The target was the ribosomal protein S18 acetylase RimI from Haladaptatus, possibly a single domain of it. Its site combined aromatic side chains from helices with a stretch of strands and loops bearing several acidic residues.

Target sequence: MGDIEIRPACVSDVPDIRRVARRSWFDSYADFLSTTVIEAELSTWYTPDAVETAVTDPTRPYFVAVDGDIVVGYSKGVADTPVADLSTLYVSPDCQHGGVGTRLLEIVSDELESRGATTLELTVFAENDGAIGFYEARGFERVGEQISELEAGSAPEYVYRTELDP

Starting nanobody: QVQLQESGGGLVQAGGSLRLSCAASGNRFRSYIMGWYRQAPGKEREFVAGIDGGSTNYADSVKGRFTISRDNAKNTVYLQMNSLKPEDTAVYYCAAFYPQSMSRYWGQGTQVTVSS

Predicted structure:
């Protein structure tokens, strides 16, 4: 049970990132998406090539949280100015170390700010109370609503935004 | 919120080509994974092609014939369809996905008809 390290992702992390994504998606979405849909999306968008491309993309700051030799979480931004985006943040449900999500958010936010962003935006499902609570506790404010059209029907979402400090 | 509008569909002879365009409005185009799906009469909507940054993915039935691309400056995604077959006949839908929430946004579709 060593300290968690937060560092930039590299190509050798790709298998672990894919494992964390799978575990996190089933944990987060299985209550309102079918397991067949979740698996299809993972198979389409989390292929080894897709994750490697994202990890090596200089416009997409990508970080991992590591416990010993094991990746337990990751975060990825999309650099842009003045508004950057938090495109993913997941912590494995198997991780028993608190505060990992906060540290992953802080490092990606700091990197996006250093590249010139003044605000950070993200979107979460309205039914995802855990994510909503996490981001609101960290200074994000709801600034909009939208509708996602899922295979099972429409799902409302919230757009959240926070100001980034230099 | 993103709004998607497809264009470029029509009637084409087998062996011909078409280029579909999908204009996106709204914010955060760069943050979306973009894709094309299609639905033939009486069938379920099926994946055709997707693009996430520099990474592309294709259904086996279109590999080698179709090419997806995107132009972030124009907020537009394209599907170049070559060597068209009658079984490619369908309504083609543009889709945008936001991975953090698995959000999906759909266009209204454009008809492609391939005659023999």
């Amino acid at each position: 049970m060593g300290d968690i390290e937060i560092r930039p992702a590299c190509v050798s992390d790709v298998p672990d990132i894919r494992r964390v994504a799978r575990r996190s998606w089933f944990d987060s979405y299985a209550d309102f998406l079918s397991t067949t849909v979740i698996e299809a999306e993972l198979s389409t968008w989390y292929t080894p090539d897709a994750v490697e491309t994202a990890v090596t993309d200089p416009t997409r700051p990508y970080f991992v949280a590591v416990d010993g030799d094991i990746v337990v979480g990751y975060s990825k931004g999309v650099a842009d100015t003045p508004v950057a985006d938090l495109s993913t943040l997941y912590v494995s449900p198997d991780c028993q170390h608190g505060g990992v999500g906060t540290r992953l958010l802080e490092i990606v936010s700091d990197e996006l700010e250093s590249r010139g962003a003044t605000t950070l935006e993200l979107t979460v499902f309205a039914e995802n109370d855990g994510a909503i609570g996490f981001y609101e506790a960290r200074g994000f404010e709801r600034v909009g609503e939208q509708i996602s059209e899922l295979e099972a029907g429409s799902a409302p979402e919230y757009v959240y935004r926070t100001e980034l400090d230099p | 919120q993103v709004q998607l509008q497809e264009s470029g569909g029509g009637l084409v002879q087998a062996g011909g080509s078409l280029r579909l365009s999908c204009a996106a409005s709204g914010n955060r185009f760069r943050s979306y994974i973009m894709g094309w799906y299609r639905q033939a009469p009486g069938k379920e909507r099926e994946f055709v092609a997707g693009i996430d940054g520099g990474s592309t993915n294709y259904a086996d039935s279109v590999k080698g014939r179709f090419t997806i691309s995107r132009d972030n400056a124009k907020n537009t995604v394209y599907l170049q369809m070559n060597s068209l077959k009658p079984e490619d006949t369908a309504v083609y839908y543009c889709a945008a996905f936001y991975p953090q929430s698995m959000s999906r946004y759909w266009g209204q579709g454009t008809q492609v008809t391939v005659s023999s």

All structures and binding outcomes were computed, and none was measured experimentally. Numbering runs sequentially along each chain, without an antibody scheme, and substituted residues always belong to the binder.

## Variant 1: Pro99→Phe

In CDR3, Pro99 made a backbone hydrogen bond to target Tyr90. Relative to the starting design, Pro99→Phe seemed to leave predicted complex formation unaffected, and it was not kept. The ring reached target Trp25, Trp45, Tyr46 and Thr88, but binder Gln100 and Arg104 each lost a backbone hydrogen bond, perhaps cancelling the benefit.

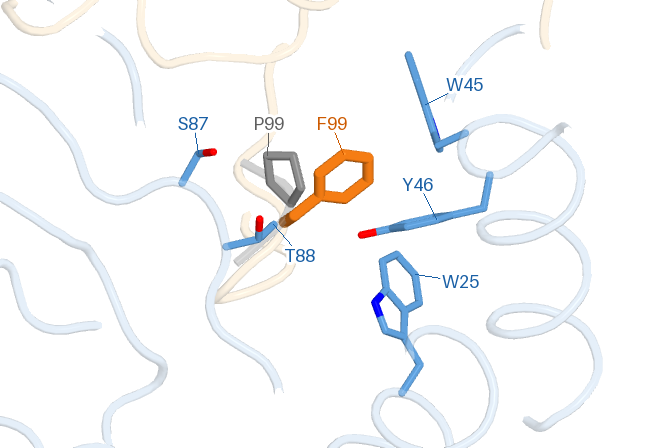
Pro99→Phe, with the old side chain gray, the new one orange, and target Trp25, Trp45, Tyr46 and Thr88 blue. Each close-up shows one of several predicted models, with close polar atoms joined by dashes; the discussion ignores those that don't recur across predictions.

## Variant 2: Arg30→Met, Pro99→Val, Ser103→Trp

Arg30 grazed the target near Asp80, while Pro99 and Ser103 hydrogen-bonded to target Tyr90 and Glu157, respectively. Predicted affinity fell sharply. No reliable complex emerged; tryptophan may have crowded a small polar site, but its effect was not isolated.

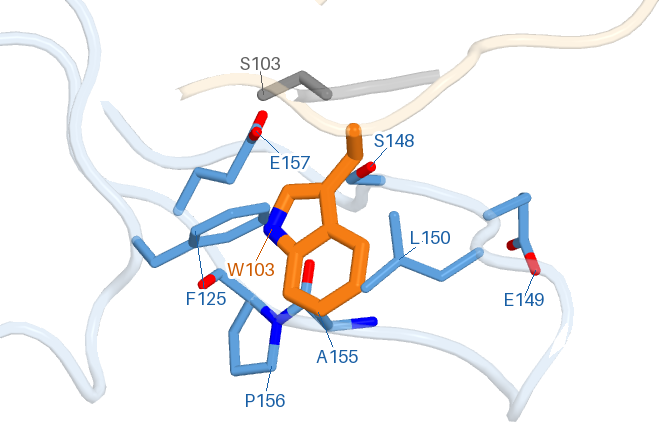
Ser103→Trp, superimposed on the earlier pose, near target Phe125, Ser148 and Glu157.

## Variant 3: Gln100→Met

Gln100 made hydrogen bonds to target partners including Tyr135 and the Leu89 backbone. The methionine variant was predicted to associate as readily as the running best and was set aside. Packing against target Leu86, Leu122 and Tyr135 apparently compensated for the lost bonds.

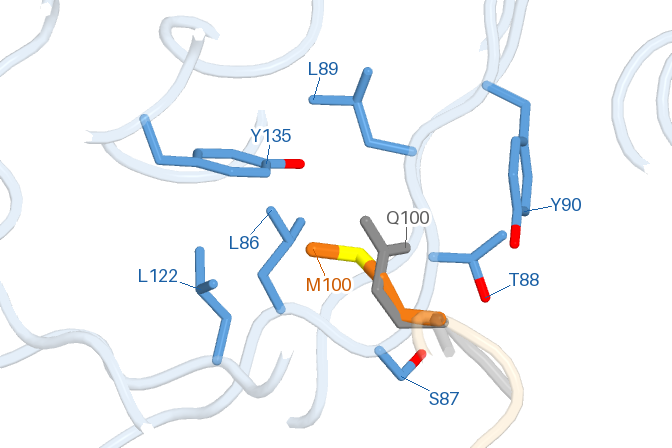
Gln100→Met among target Leu86, Thr88, Leu122 and Tyr135.

## Variant 4: Asp52→Trp, Asn57→Lys, Gln100→Tyr

Asp52 formed a salt bridge with target Arg60, Asn57 bonded to the target's Thr44 backbone, and Gln100 held its polar network. The computed result was a large loss of binding. No dependable pose was found, plausibly because three polar attachments were disturbed together.

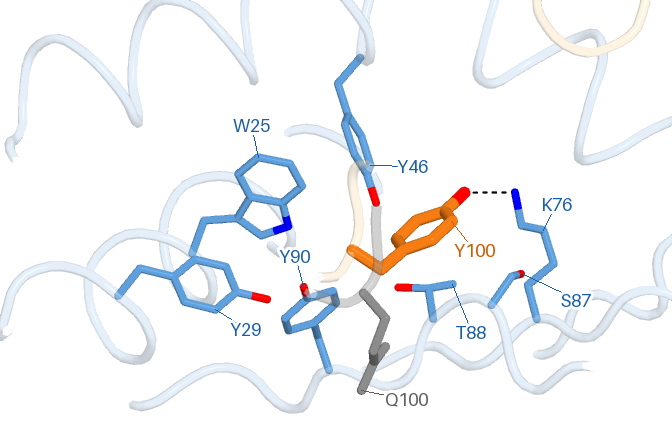
Gln100→Tyr near target Trp25, Tyr29, Thr88 and Tyr90.

## Variant 5: Ile33→Ala, Ser101→Pro, Met102→Pro

Ile33 touched target Trp45, Ser101 bonded to target Glu157, and Met102 lay against target Trp25, Tyr29, Leu33 and Glu41. The variant was expected to bind more tightly and became the running best.

Ala33 still met Trp45. Pro101 rested on target Tyr29 and Thr123 through Phe125, and Pro102 on target Trp25, Tyr29, Leu33, Phe125 and Leu150. The prolines may have stiffened CDR3 against this largely nonpolar surface, outweighing backbone hydrogen bonds lost at binder Pro99 and Gln100, though no single substitution could be credited.

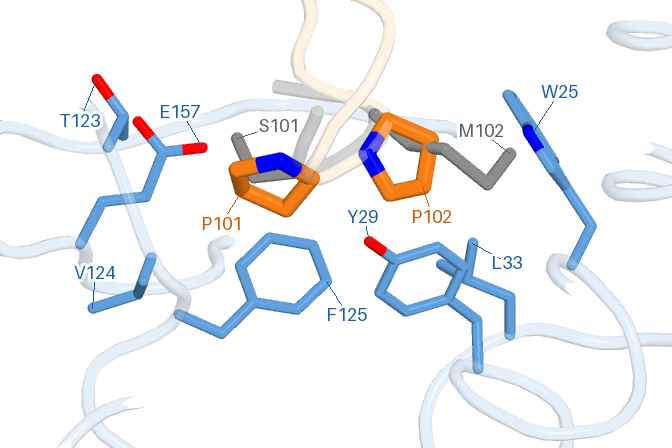
Ser101→Pro and Met102→Pro beside target Trp25, Tyr29, Leu33 and Phe125.

## Variant 6: Met34→Arg

Met34 in CDR1 only brushed target Trp45. Arginine seemed to strongly disfavor modelled complex formation. It found no stable partner, and binder Arg28 lost its bonds to target Asp85 and Thr123. Position 34 usually faces the nanobody core, so a buried charge may have distorted the loop.

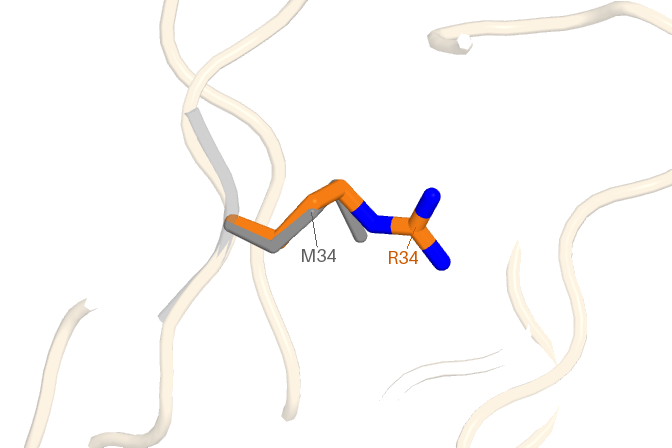
Met34→Arg, with the old binder superimposed on the new pose and no target residue close enough to draw.

## Variant 7: Arg28→Gly

Arg28 in CDR1 formed a salt bridge with target Asp85 and a hydrogen bond with target Thr123. With glycine, predicted affinity fell. Both contacts vanished, suggesting that the long, positive side chain was useful beside this acidic strand.

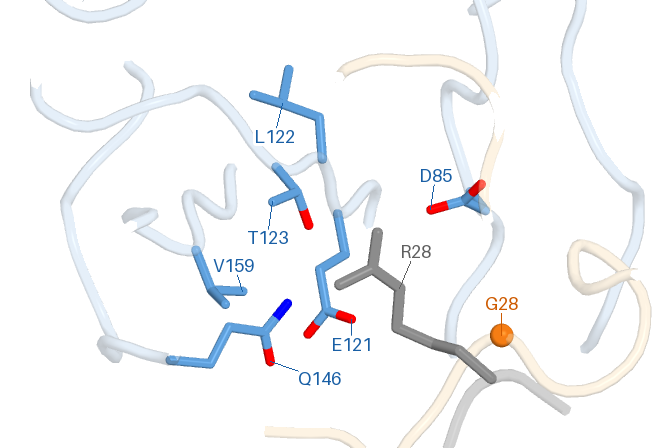
Arg28→Gly near target Asp85, Glu121 and Thr123.

## Variant 8: Tyr98→Pro

Tyr98 in CDR3 lay against target Asp85 and Thr123, hydrogen-bonding to Asp85 and the target's Leu86 backbone. The variant was predicted to associate far less readily and could not be placed reliably. Proline lacks both the aromatic ring and the hydroxyl, and may also have bent the loop unfavorably.

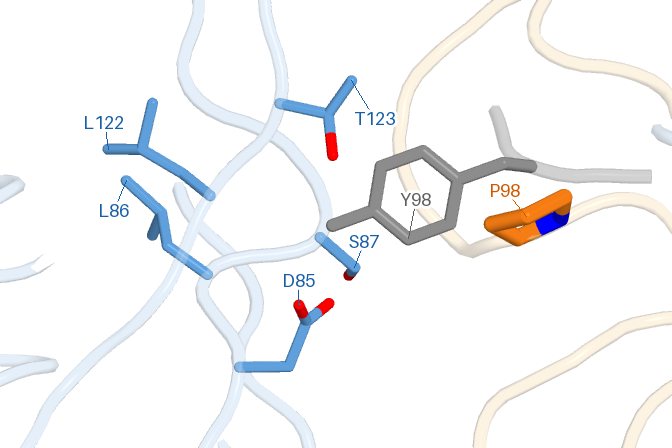
Tyr98→Pro, superimposed on the earlier pose, beside target Asp85, Leu86 and Thr123.

## Variant 9: Ser31→Met

Ser31 in CDR1 sat against target Asp85. The substitution brought a loss in computed binding. Methionine kept that contact, while binder Pro101 lost touch with target Tyr29. A longer, nonpolar side chain probably suited the carboxylate less well.

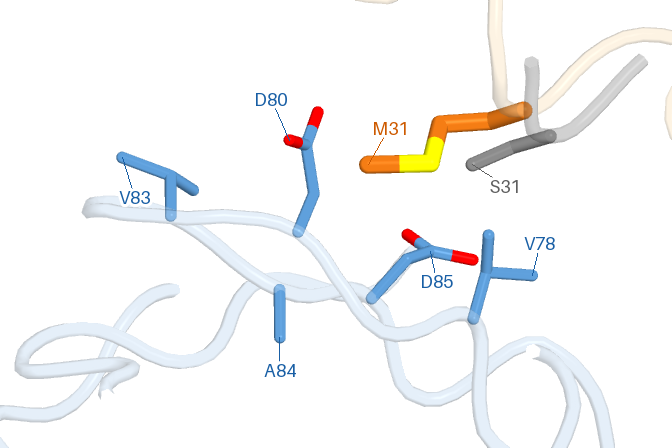
Ser31→Met near target Val78, Asp80 and Asp85.

## Variant 10: Ser55→Ala

Ser55 in CDR2 hydrogen-bonded to target Asp49 and touched Ala50 and Thr53 on the same helix. The alanine variant was expected to bind more tightly and became the running best. It kept the packing without the hydrogen bond, which may never have repaid the cost of stripping water from the hydroxyl.

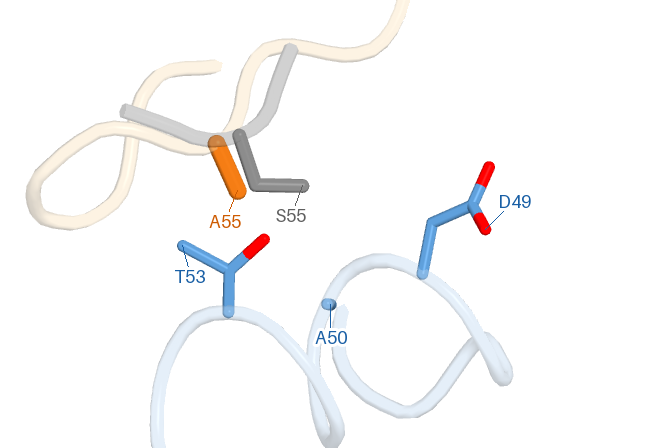
Ser55→Ala beside target Asp49, Ala50 and Thr53.

## Variant 11: Pro99→Phe

Pro99 now rested on target Thr88, without its original bond to target Tyr90. Phenylalanine seemed to favor predicted complex formation and was carried forward. It met target Trp45, Tyr46 and Thr88 and restored the backbone bond, while binder Phe97 and Gln100 gained packing. The same substitution had been neutral in variant 1, so its value apparently depended on the intervening changes, perhaps the nearby prolines.

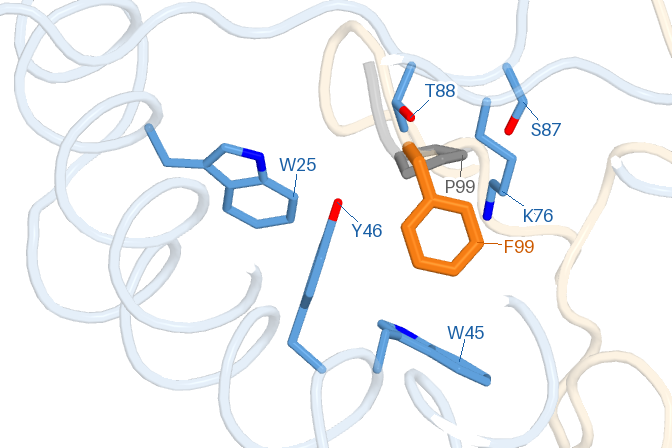
Pro99→Phe among target Trp25, Trp45, Tyr46 and Thr88.

## Variant 12: Asn57→Asp, Pro102→Phe, Arg104→Thr

Asn57 bonded to the target's Thr44 backbone, and Pro102 touched target Trp25, Tyr29 and Leu33. Arg104 paired with target Glu41 and bonded along target Ser148 through Leu150. Predicted affinity fell steeply.

Phe102 added contacts, but the Thr44 bond and Glu41 salt bridge disappeared, and binder Phe97 lost much of its packing. A more negative binder may have suited this acidic site poorly, although the causes could not be separated.

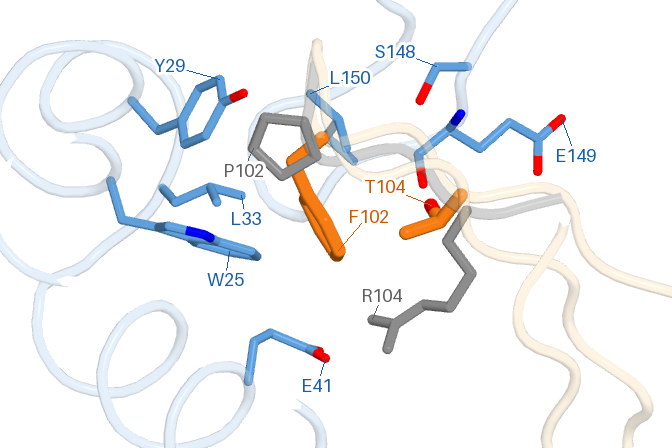
Pro102→Phe and Arg104→Thr near target Trp25, Tyr29, Glu41 and Glu149.

## Variant 13: Gly53→Tyr, Phe97→Arg, Arg104→His

Gly53 scarcely reached target Arg60, Phe97 contacted target Trp25, Glu41, Trp45 and Leu150, and Arg104 paired with Glu41. The variant was predicted to associate about as readily as the running best and was not kept.

Arg97 took over the salt bridge, His104 retained backbone bonds to target Ser148 and Glu149, and Tyr53 leaned on Arg60. These contacts may have balanced the losses, which included the bond from binder Tyr98 to target Asp85.

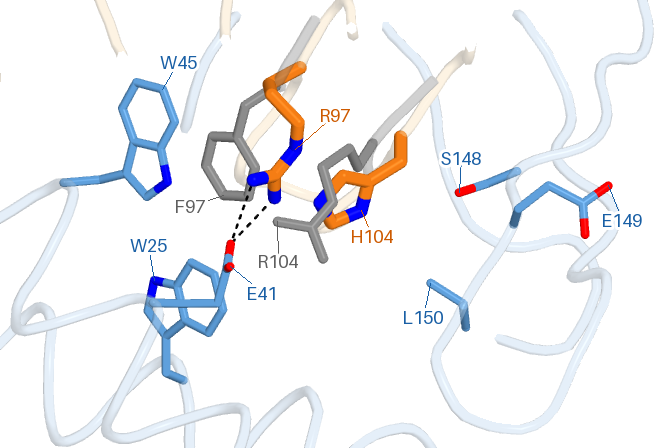
Phe97→Arg and Arg104→His near target Glu41, Trp45, Glu149 and Leu150.

## Variant 14: Gly50→Ile, Ser103→Arg, Tyr105→Lys

Gly50 lay at the edge of target Trp45. Ser103 and Tyr105 both bonded to target Glu157, and Tyr105 also covered target Gln146 through Ser148. Computed binding suffered a large loss, and the pose was uncertain. Added positive charge was evidently insufficient, perhaps because the new side chains fitted poorly.

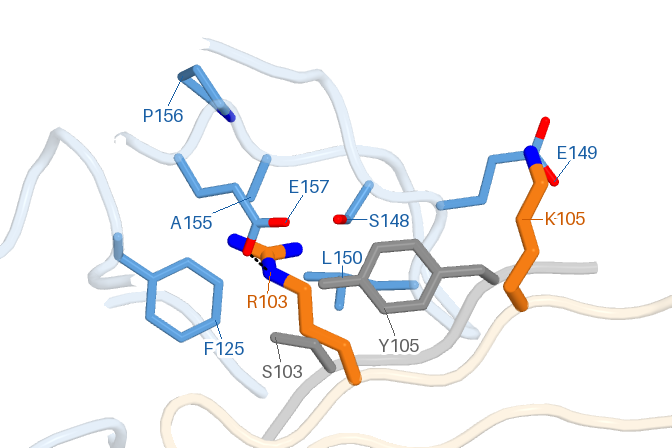
Ser103→Arg and Tyr105→Lys near target Phe125, Ser148 and Glu157.

## Variant 15: Ala55→Gln

Ala55 touched target Ala50 and Thr53. The glutamine variant was expected to bind less tightly. It gained a hydrogen bond to Thr53 and contact with target Asp49, but binder Phe99 and Arg104 lost contacts. Together with variant 10, this suggested a preference for a small, nonpolar side chain.

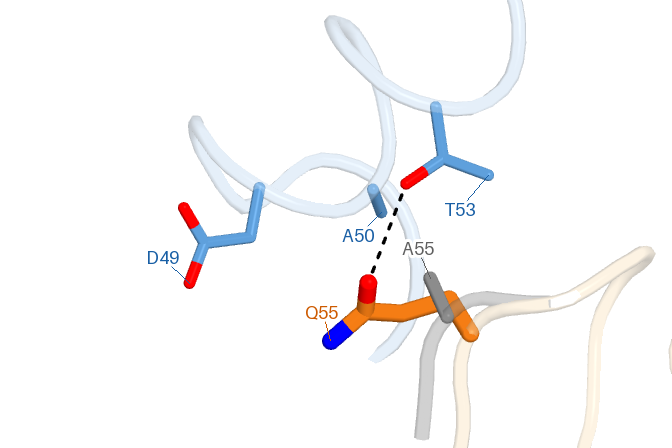
Ala55→Gln beside target Asp49, Ala50 and Thr53.

## Variant 16: Phe97→Tyr

Phe97 in CDR3 nestled among target Trp25, Glu41, Trp45 and Leu150. Tyrosine seemed to disfavor modelled complex formation. It lost the Trp25 contact, and its hydroxyl may have been costly because, unlike Arg97 in variant 13, it gained no polar bond.

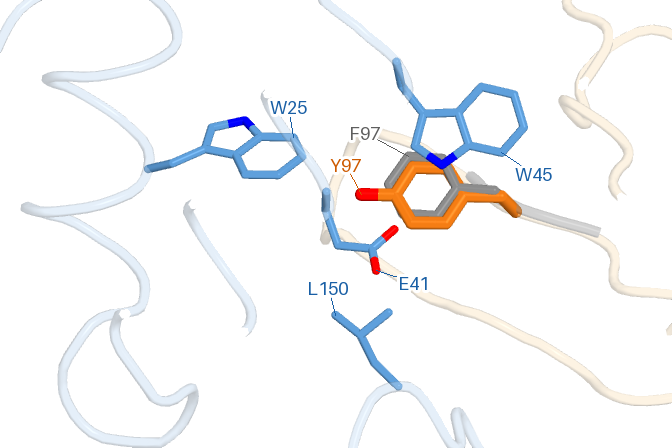
Phe97→Tyr among target Trp25, Glu41, Trp45 and Leu150.

## The resulting design

Variant 11 was the overall best, with far better predicted binding than the start. It carried Ile33→Ala, Ser55→Ala, Pro99→Phe, Ser101→Pro and Met102→Pro.

Final sequence: QVQLQESGGGLVQAGGSLRLSCAASGNRFRSYAMGWYRQAPGKEREFVAGIDGGATNYADSVKGRFTISRDNAKNTVYLQMNSLKPEDTAVYYCAAFYFQPPSRYWGQGTQVTVSS

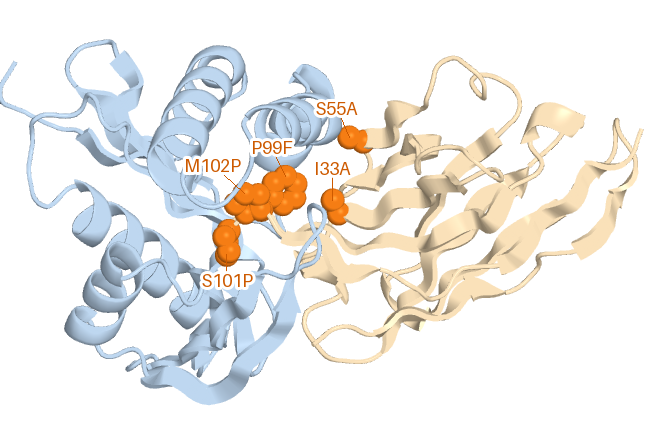
The final complex, with the target pale blue, the binder pale orange and the substituted side chains as orange spheres.

The predictions favored an interface carried mainly by CDR3. Binder Phe97, Phe99, Pro101 and Pro102 presented nonpolar rings to the target's aromatic surface, while Tyr98, Ser103 and Tyr105 hydrogen-bonded to its acidic strands. Position 100 accepted glutamine or methionine. Around this center, the favored binder had Arg28 facing target Asp85, a positive partner for target Glu41, serine at 31 and alanine at 55.

The predictions argued against arginine at binder position 34, glycine at 28, proline at 98, tyrosine at 97, and the longer side chains tried at 31 and 55. Bulky residues at 103 were also suspect, although tested only in combination. Extra contacts alone did not reliably improve predicted binding, particularly when neighboring residues lost theirs.